The target is a bacterial addiction module antidote protein: MTATKNVKSQKNDYPASVDHNAAMIEELRADPDYANAYLANALEEINEPGGLGGFLVALRQVIEARGGISEAARKSGLARQSIYRALSPNGNPTITTLAQLTSVAGLQFTLSKSSH

The starting antibody Fv, numbered sequentially along each chain, is: VH: EVQLLESGGGLVQPGGSLRLSCAASGFTFSSYRMSWVRQAPGKGLEWVSSITDDGDSTYYADSVKGRFTISRDNSKNTLYLQMNSLRAEDTAVYYCARGSSSGFLFYDDDQVWGQGTTVTVSS VL: QAVLTQPASLSASPGASASLTCTLRSGIDVKYYIVYWYQQKPGSPPQYLLRYNTKSDKQQGSGVPSRFSGSKDASANAGILLISGLQSEDEADYYCMITHKGDWVFGGGTKLTVL

The predicted pose of the binder on its target:
Amino acid sequence: MTATKNVKSQKNDYPASVDHNAAMIEELRADPDYANAYLANALEEINEPGGLGGFLVALRQVIEARGGISEAARKSGLARQSIYRALSPNGNPTITTLAQLTSVAGLQFTLSKSSH
Amino acid sequence: EVQLLESGGGLVQPGGSLRLSCAASGFTFSSYRMSWVRQAPGKGLEWVSSITDDGDSTYYADSVKGRFTISRDNSKNTLYLQMNSLRAEDTAVYYCARGSSSGFLFYDDDQVWGQGTTVTVSS
Amino acid sequence: QAVLTQPASLSASPGASASLTCTLRSGIDVKYYIVYWYQQKPGSPPQYLLRYNTKSDKQQGSGVPSRFSGSKDASANAGILLISGLQSEDEADYYCMITHKGDWVFGGGTKLTVL
């Protein structure tokens, strides 16, 4: 019989902002299509005011849902602290760092084409 | 060619058991979530159960919780559905479907379904 | 309240377009959900058509004609399947689906009649 795993993080008295982030990560973990849609929408909005910071935060949350920062560090070859700095609201990652982290999250850079 | 082939359906009395199998070929089975979906005669589509690529997490519709068990054997490229305590309302065609890839969120492949196997629960 | 609502039936003329809707329940915002579409003809299994999230995040099923396309109507909180240039063989049942909290949730289906 395959065991069912439902991982729940239970912490009392956390601030509301911390509870919201943890709840978001759990929803993203449970539903990969939702994680896809969430990250795709953040990417679509990347050029709006505040859009880069929003995308970086969304990417961090998706990475946390898909195995955590330690696994992302292993797959990308980046130090954990470098990932935290890059994926902060005010982060400014290099294109190389962003390409590595988006690849780990399963995001592919796509050029839109009107090939019809 | 990606293929999913269900088997194990048949006629069974209420309270009985069946085990369905879904043989997968043409893709890296261990990289995908898998699902069972059923359709009762004359009715719409109803999701039954899903399992993660490594089998660590399983999900069930409320109508089947506690009676059905989804599992997989990645070494045999096979998905299973153990159905116990069967009821008349479990009568349906059961389809196996390939879900999301574990490797990438933005996968560009079809959602693939099998042709189905029929389960009839009747006295 | 059903998570997804589809009209039971829709009729359209050959050569015209049909716009099939899949409305999400209040509290579930279509912006954040990939909407899957399926065609089912009598006596046959469902056939995957396409999925749609955004203009840059969508996928057409292999062999599905380009006259089938997906979109979203944010004001109606709905996924849309557009079938242009309707042909008699497009007469079928059409289902939508989203994943929600990991579960697959299907609409009730729309019977499209081509008259």
């Amino acid at each position: 019989m395959t065991a069912t795993k439902n991982v729940k993080s239970q912490k009392n008295d956390y601030p509301a902002s911390v509870d919201h982030n943890a709840a978001m990560i759990e929803e993203l973990r449970a539903d990969p299509d939702y994680a896809n849609a969430y990250l795709a929408n953040a990417l679509e909005e990347i050029n709006e005011p505040g859009g880069l910071g929003g995308f970086l935060v969304a990417l961090r949350q998706v990475i946390e849902a898909r195995g955590g920062i330690s696994e992302a560090a292993r797959k990308s070859g980046l130090a954990r602290q470098s990932i935290y700095r890059a994926l902060s609201p005010n982060g400014n990652p290099t294109i190389t760092t962003l390409a590595q982290l988006t690849s780990v999250a399963g995001l592919q850079f796509t050029l839109s084409k009107s090939s019809h | 060619e990606v293929q999913l082939l269900e088997s194990g359906g048949g006629l069974v009395q209420p309270g009985g058991s069946l085990r369905l199998s879904c043989a997968a070929s043409g893709f890296t089975f261990s990289s995908y979530r898998m699902s069972w979906v059923r359709q009762a005669p004359g009715k719409g589509l109803e999701w039954v159960s899903s399992i993660t690529d490594d089998g660590d997490s399983t999900y069930y519709a409320d109508s089947v919780k506690g009676r059905f068990t989804i599992s997989r054997d990645n070494s045999k490229n096979t998905l299973y559905l153990q159905m116990n305590s069967l009821r008349a309302e479990d009568t349906a065609v059961y389809y196996c479907a390939r879900g999301s890839s574990s490797g990438f969120l933005f996968y560009d492949d079809d959602q693939v379904w099998g042709q189905g196997t029929t389960v009839t629960v009747s006295s | 309240q059903a998570v997804l609502t589809q009209p039971a039936s829709l009729s359209a003329s050959p050569g015209a377009s049909a716009s099939l809707t899949c409305t999400l329940r209040s509290g579930i915002d279509v912006k954040y959900y990939i909407v899957y579409w399926y065609q089912q003809k009598p006596g046959s299994p469902p056939q995957y058509l396409l999925r749609y999230n955004t203009k840059s995040d969508k996928q057409q099923g292999s062999g599905v004609p380009s006259r089938f396309s997906g979109s979203k109507d944010a004001s109606a909180n709905a996924g849309i399947l557009l079938i242009s240039g309707l042909q008699s063989e497009d007469e079928a049942d059409y289902y939508c689906m989203i994943t929600h909290k990991g579960d697959w949730v299907f609409g009730g289906g729309t019977k499209l009649t081509v008259l």

Every structure and every change in binding described here comes from computation, and none has been measured.

What happens with heavy-chain L105N, given that the leucine rests against the target's N36 and R66 and shares a backbone hydrogen bond with its G106? Predicted affinity falls. The asparagine finds no lasting partner and the antibody shifts, suggesting that a small polar side chain cannot supply the packing that holds this loop in place.

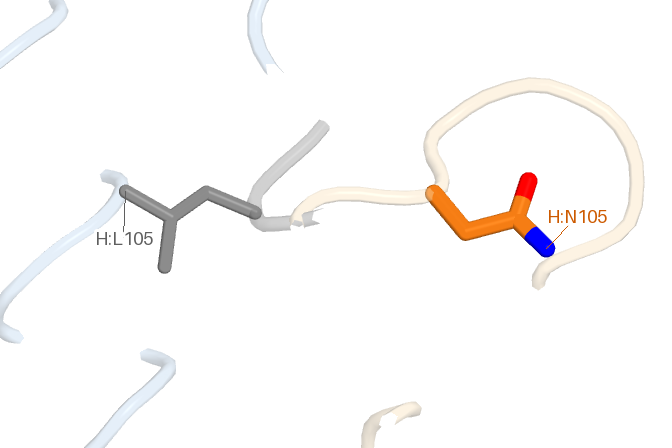
Heavy-chain L105N is shown with the old binder overlaid on the new pose, old side chain gray and new orange, and no target residue (blue in other close-ups) near enough to draw. Dashes in these pictures mark polar contacts in a single prediction; only those that persist from model to model count as bonds in the text.

How does heavy-chain S57G fare alongside light-chain T99Q, when the serine grazes target K5 and the threonine hydrogen-bonds to target D31 and lies against D33? The predicted loss is large. No reliable pose emerges, so contacts cannot explain the result or assign it to either replacement.

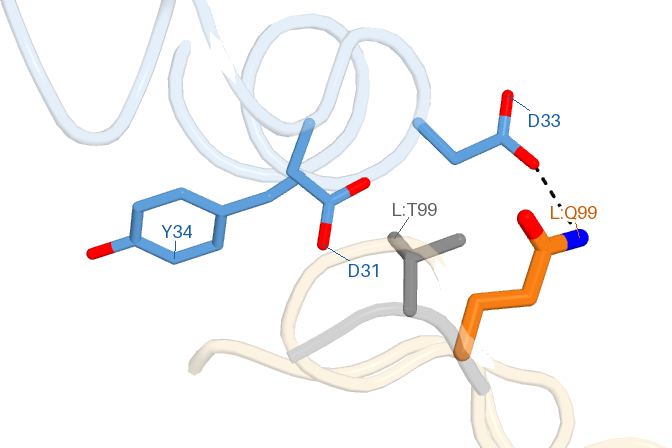
Light-chain T99Q appears with target D31, D33 and Y34.

What does heavy-chain L105K do, putting a positive charge where leucine meets target N36, R66 and G106? It is predicted to diminish binding. In a shifted pose, lysine only brushes target N36 and Q108. Since asparagine also loses ground, missing hydrophobic packing is a likelier cause than charge alone.

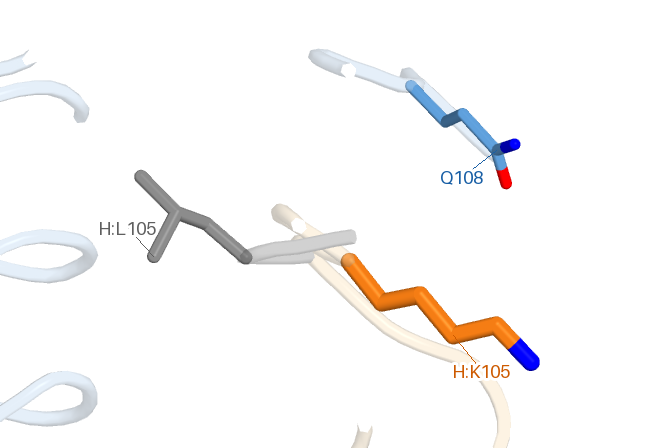
Heavy-chain L105K is drawn beside target Q108, with the old binder overlaid on the new pose.

What follows from light-chain D57Y, at a CDR-L2 aspartate that sits against target A40? Predicted affinity rises, and this candidate becomes the incumbent. Tyrosine keeps that contact and reaches target E44 along the same helix, although heavy-chain D56 loses its salt bridge to target K5. Removing a negative charge near the glutamate may matter more than adding a ring.

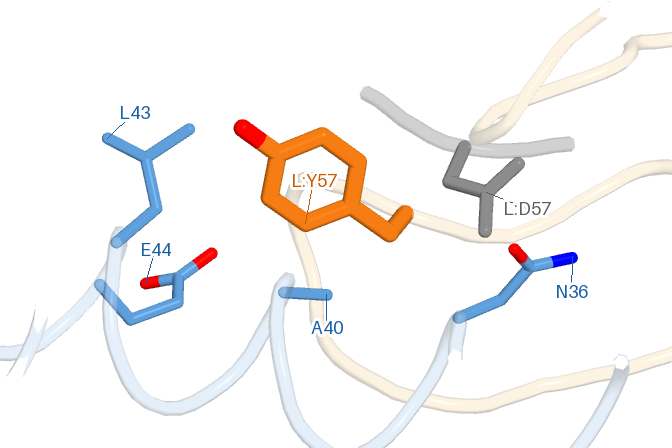
Light-chain D57Y is shown among target N36, A40, L43 and E44.

What if light-chain Y57L changes that tyrosine on target A40 and E44, while light-chain T99I changes the threonine on target D31 and D33? Predicted affinity falls sharply. Leucine settles against target N36 and A40 as the pose moves. Isoleucine still touches target D33 but loses the hydrogen bond to D31, as do the backbones of light-chain H100 and G102. A disrupted CDR-L3 network is a plausible cause, though neither replacement is tested alone.

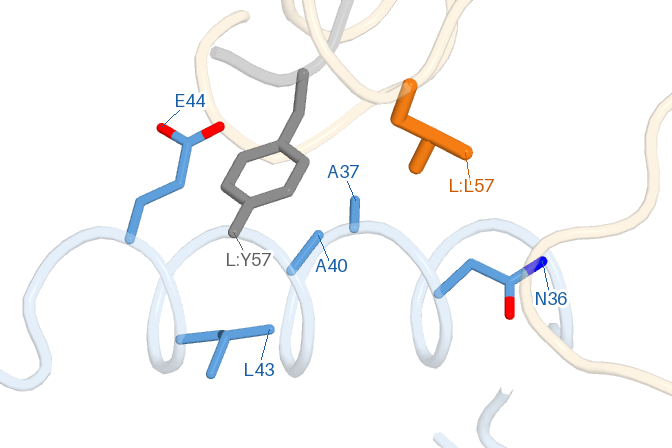
Light-chain Y57L appears with target N36, A37, A40, L43 and E44.

Where does heavy-chain S100P lead together with light-chain S56W, when the first serine skims target P32 and D33 and the second hydrogen-bonds to target E44? The pair is predicted to diminish binding greatly. Proline hardly meets target D33, while tryptophan trades the hydrogen bond for packing against target E44 and H116. The antibody moves, and heavy-chain F106 leaves target L39 and A40. Either a constrained loop or bulk in place of a hydroxyl could be responsible.

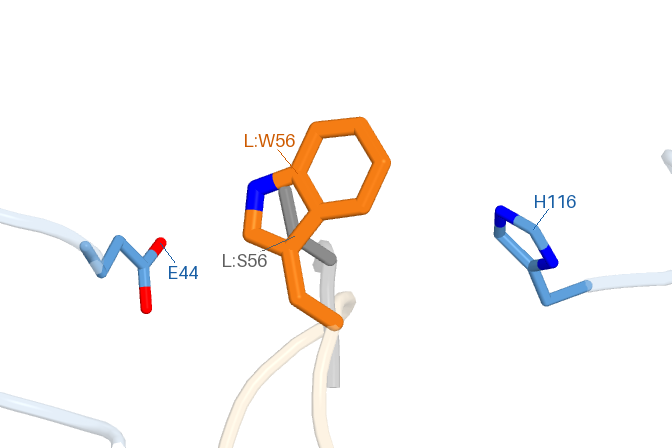
Light-chain S56W is pictured with target E44 and H116.

What comes of light-chain K31R, where lysine forms a salt bridge with target E45 and meets N41 through packing and a backbone hydrogen bond? Predicted affinity is about level, so the incumbent stays. In the shifted pose arginine retains only the backbone bond, which suggests that the salt bridge contributes little.

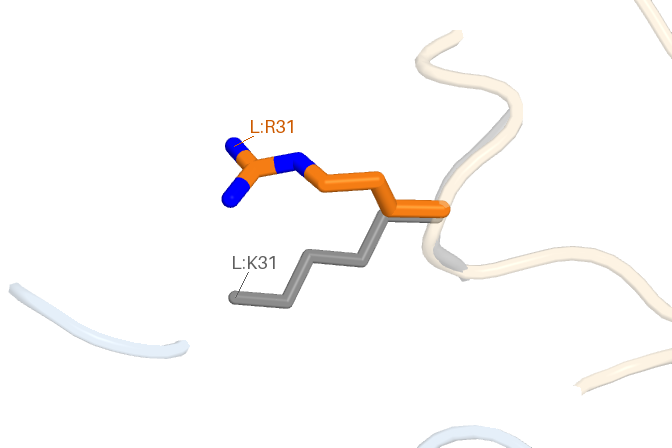
Light-chain K31R is shown with the old binder overlaid on the new pose and no target residue within drawing distance.

And if light-chain K31W changes that same lysine on target N41 and E45, while heavy-chain F104Q removes a ring lying against target Q108? There is no clear predicted gain or loss, and neither is kept. Tryptophan preserves the contacts with target N41, and glutamine grazes target R66 and G106. A shift brings heavy-chain L105 onto target V62 and A105, perhaps offsetting what is lost.

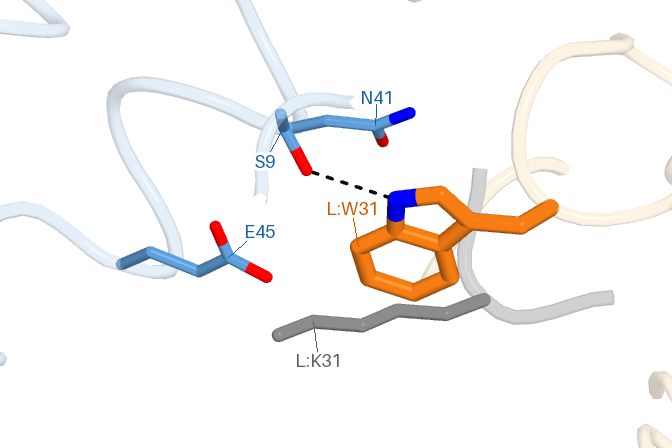
Light-chain K31W appears beside target S9, N41 and E45.

How much difference does heavy-chain Y59Q make, with the tyrosine leaning on target A30? Predicted binding hardly changes, and the tyrosine stays. Glutamine scarcely reaches that alanine and heavy-chain Y107 loses its hydrogen bond to target D33, so both contacts appear dispensable.

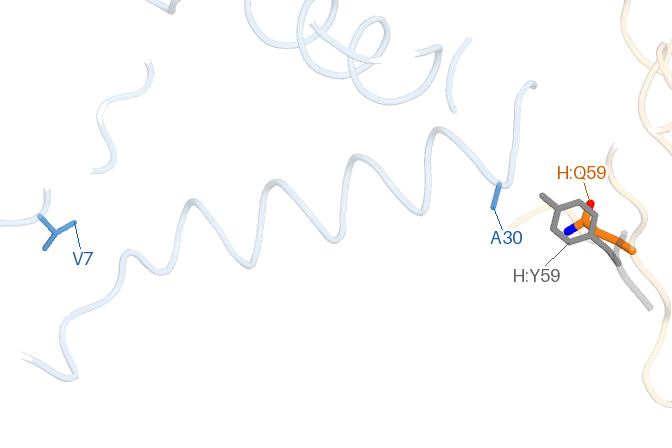
Heavy-chain Y59Q is drawn with target V7 and A30.

What about heavy-chain S100A, which takes the hydroxyl from the serine skimming target P32 and D33? Predicted affinity holds roughly steady, leaving the incumbent in place. Alanine nestles against target P32, a reasonable nonpolar match that apparently adds little.

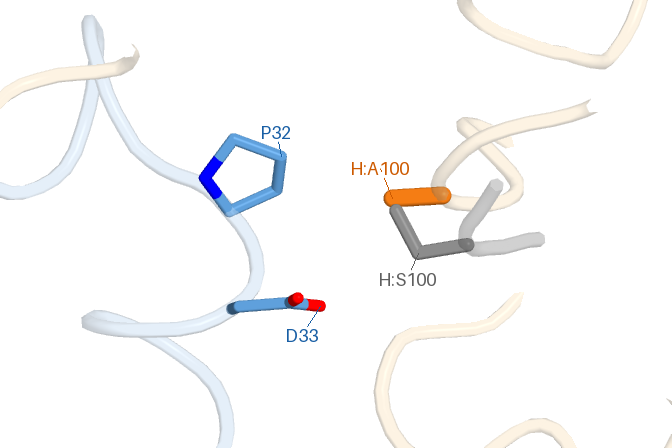
Heavy-chain S100A is shown with target P32 and D33.

How do heavy-chain F106W and light-chain G102F fare together, when the CDR-H3 phenylalanine lies against target N36, L39, A40 and F109, and the CDR-L3 glycine bonds through its backbone to target D31? A large predicted loss follows, and the incumbent stands. As the pose shifts, tryptophan leaves that mostly hydrophobic patch for target Q108. The new phenylalanine meets target A30 and P32, but both it and light-chain T99 lack the former hydrogen bonds to target D31. Extra bulk in either loop may dislodge the antibody, though the two effects cannot be separated.

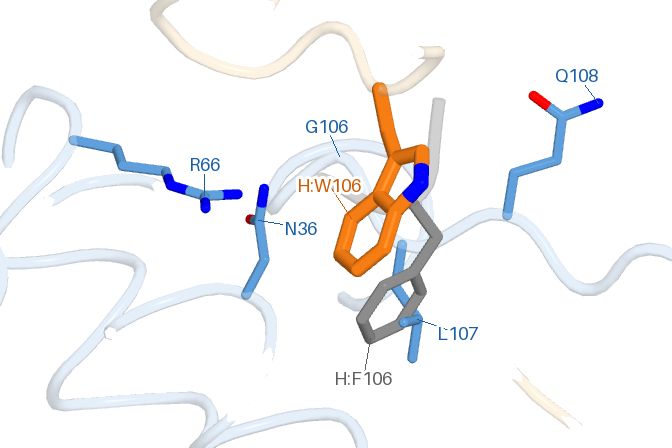
Heavy-chain F106W is drawn with target N36, R66, G106, L107 and Q108, with the old binder overlaid on the new pose.

What results when heavy-chain S100V, at the serine skimming target P32 and D33, joins light-chain Y32F, whose tyrosine rests on target Y34? Predicted binding is essentially unchanged, and the pair is set aside. In a shifted pose, valine contacts target P32, while phenylalanine only brushes target Y34, A37 and N41. Neither hydroxyl seems essential, although opposing effects could cancel.

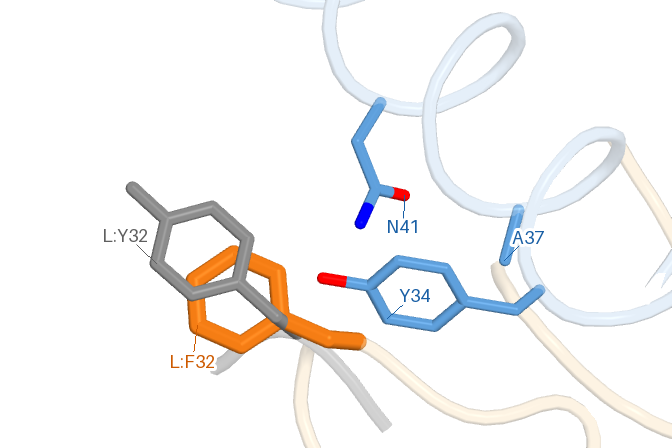
Light-chain Y32F appears among target Y34, A37 and N41.

How does a candidate with heavy-chain S57D and light-chain Y33T compare, when the serine now has no stable partner and the tyrosine lies against target Y34? It is predicted to boost binding, and both replacements enter the incumbent. The aspartate remains unengaged and threonine just reaches target A37, so their own contacts do not explain the result. Perhaps the smaller side chain permits the accompanying shift, which brings light-chain Y32 against target N41, but neither replacement can be credited separately.

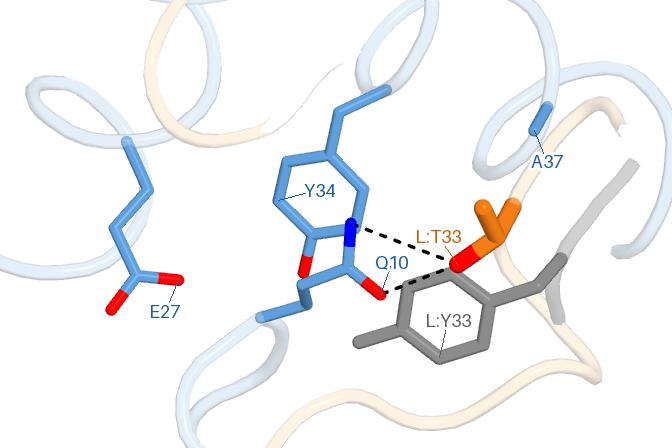
Light-chain Y33T is pictured with target Q10, E27, Y34 and A37.

What is the effect of light-chain Y57T, now that the tyrosine covers target N36 and A40? Predicted affinity stays about the same, and tyrosine is retained. Threonine still contacts target A40, and light-chain I34 picks up target N36, while light-chain T54 loses its hydrogen bond to target E44. This supports the idea that the earlier predicted gain here comes mainly from removing the aspartate.

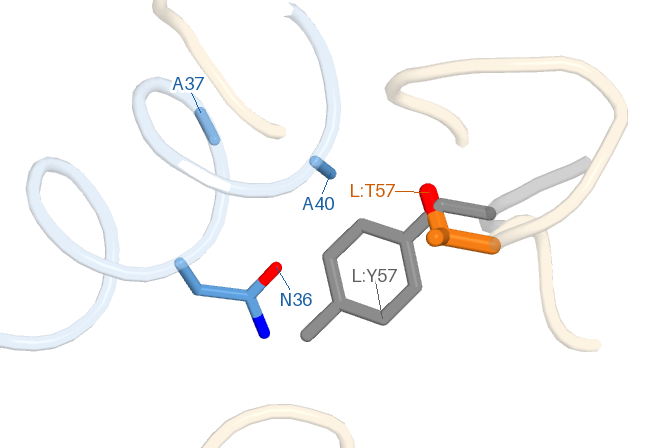
Light-chain Y57T is drawn with target N36, A37 and A40.

What does heavy-chain R33Y bring, at an arginine that lies against target P32? The result is a predicted loss. Tyrosine keeps that contact and adds a hydrogen bond to the backbone of target R29, but light-chain S56 loses its bond to target E44. That loss, or the removal of positive charge near an acidic stretch of the target, may outweigh the new bond.

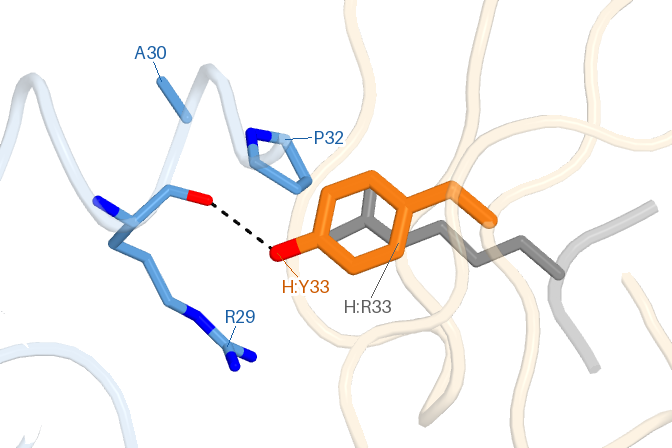
Heavy-chain R33Y appears with target R29, A30 and P32.

The best design overall carries light-chain D57Y, light-chain Y33T and heavy-chain S57D, for a predicted gain over the start with a moderately confident modelled interface: VH: EVQLLESGGGLVQPGGSLRLSCAASGFTFSSYRMSWVRQAPGKGLEWVSSITDDGDDTYYADSVKGRFTISRDNSKNTLYLQMNSLRAEDTAVYYCARGSSSGFLFYDDDQVWGQGTTVTVSS VL: QAVLTQPASLSASPGASASLTCTLRSGIDVKYTIVYWYQQKPGSPPQYLLRYNTKSYKQQGSGVPSRFSGSKDASANAGILLISGLQSEDEADYYCMITHKGDWVFGGGTKLTVL

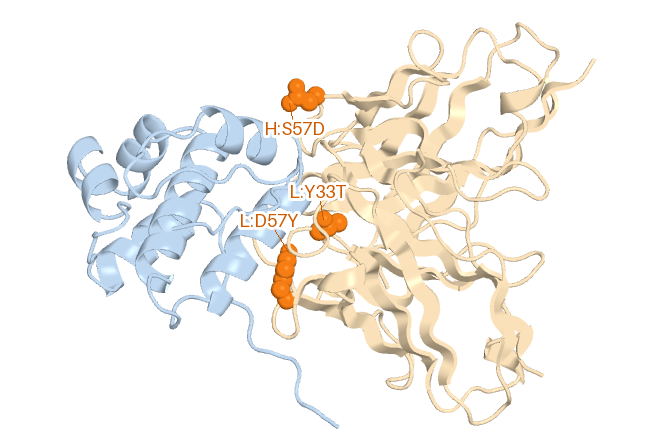
The whole final complex shows the target in pale blue, the binder in pale orange and the changed side chains as orange spheres.

What, then, does this target want from a binder? The predictions favor an interface carried largely by the light chain. Light-chain T99, Y36 and the K101 backbone supply hydrogen bonds to the target's acidic D31 and D33. Along the adjoining helix, light-chain Y32 lies against target Y34, Y38 and N41, light-chain N53 bonds to target N41, and the small hydroxyl-bearing light-chain T54 and S56 engage target E44. Light-chain position 57 favors an uncharged residue against target A40, with tyrosine and threonine about equal. The heavy chain does best, among the residues tried, with hydrophobic leucine at 105 and arginine at 33. Light-chain T33 and heavy-chain D57 are favored as a pair.

The predictions leave latitude at light-chain 31 and heavy-chain 59, and for alanine or valine at heavy-chain 100. They disfavor polar or charged residues at heavy-chain 105 and aspartate at light-chain 57. Large predicted losses accompany changing light-chain T99, combining tryptophan at light-chain 56 with proline at heavy-chain 100, or enlarging both heavy-chain F106 and light-chain G102, though that evidence comes only from paired replacements.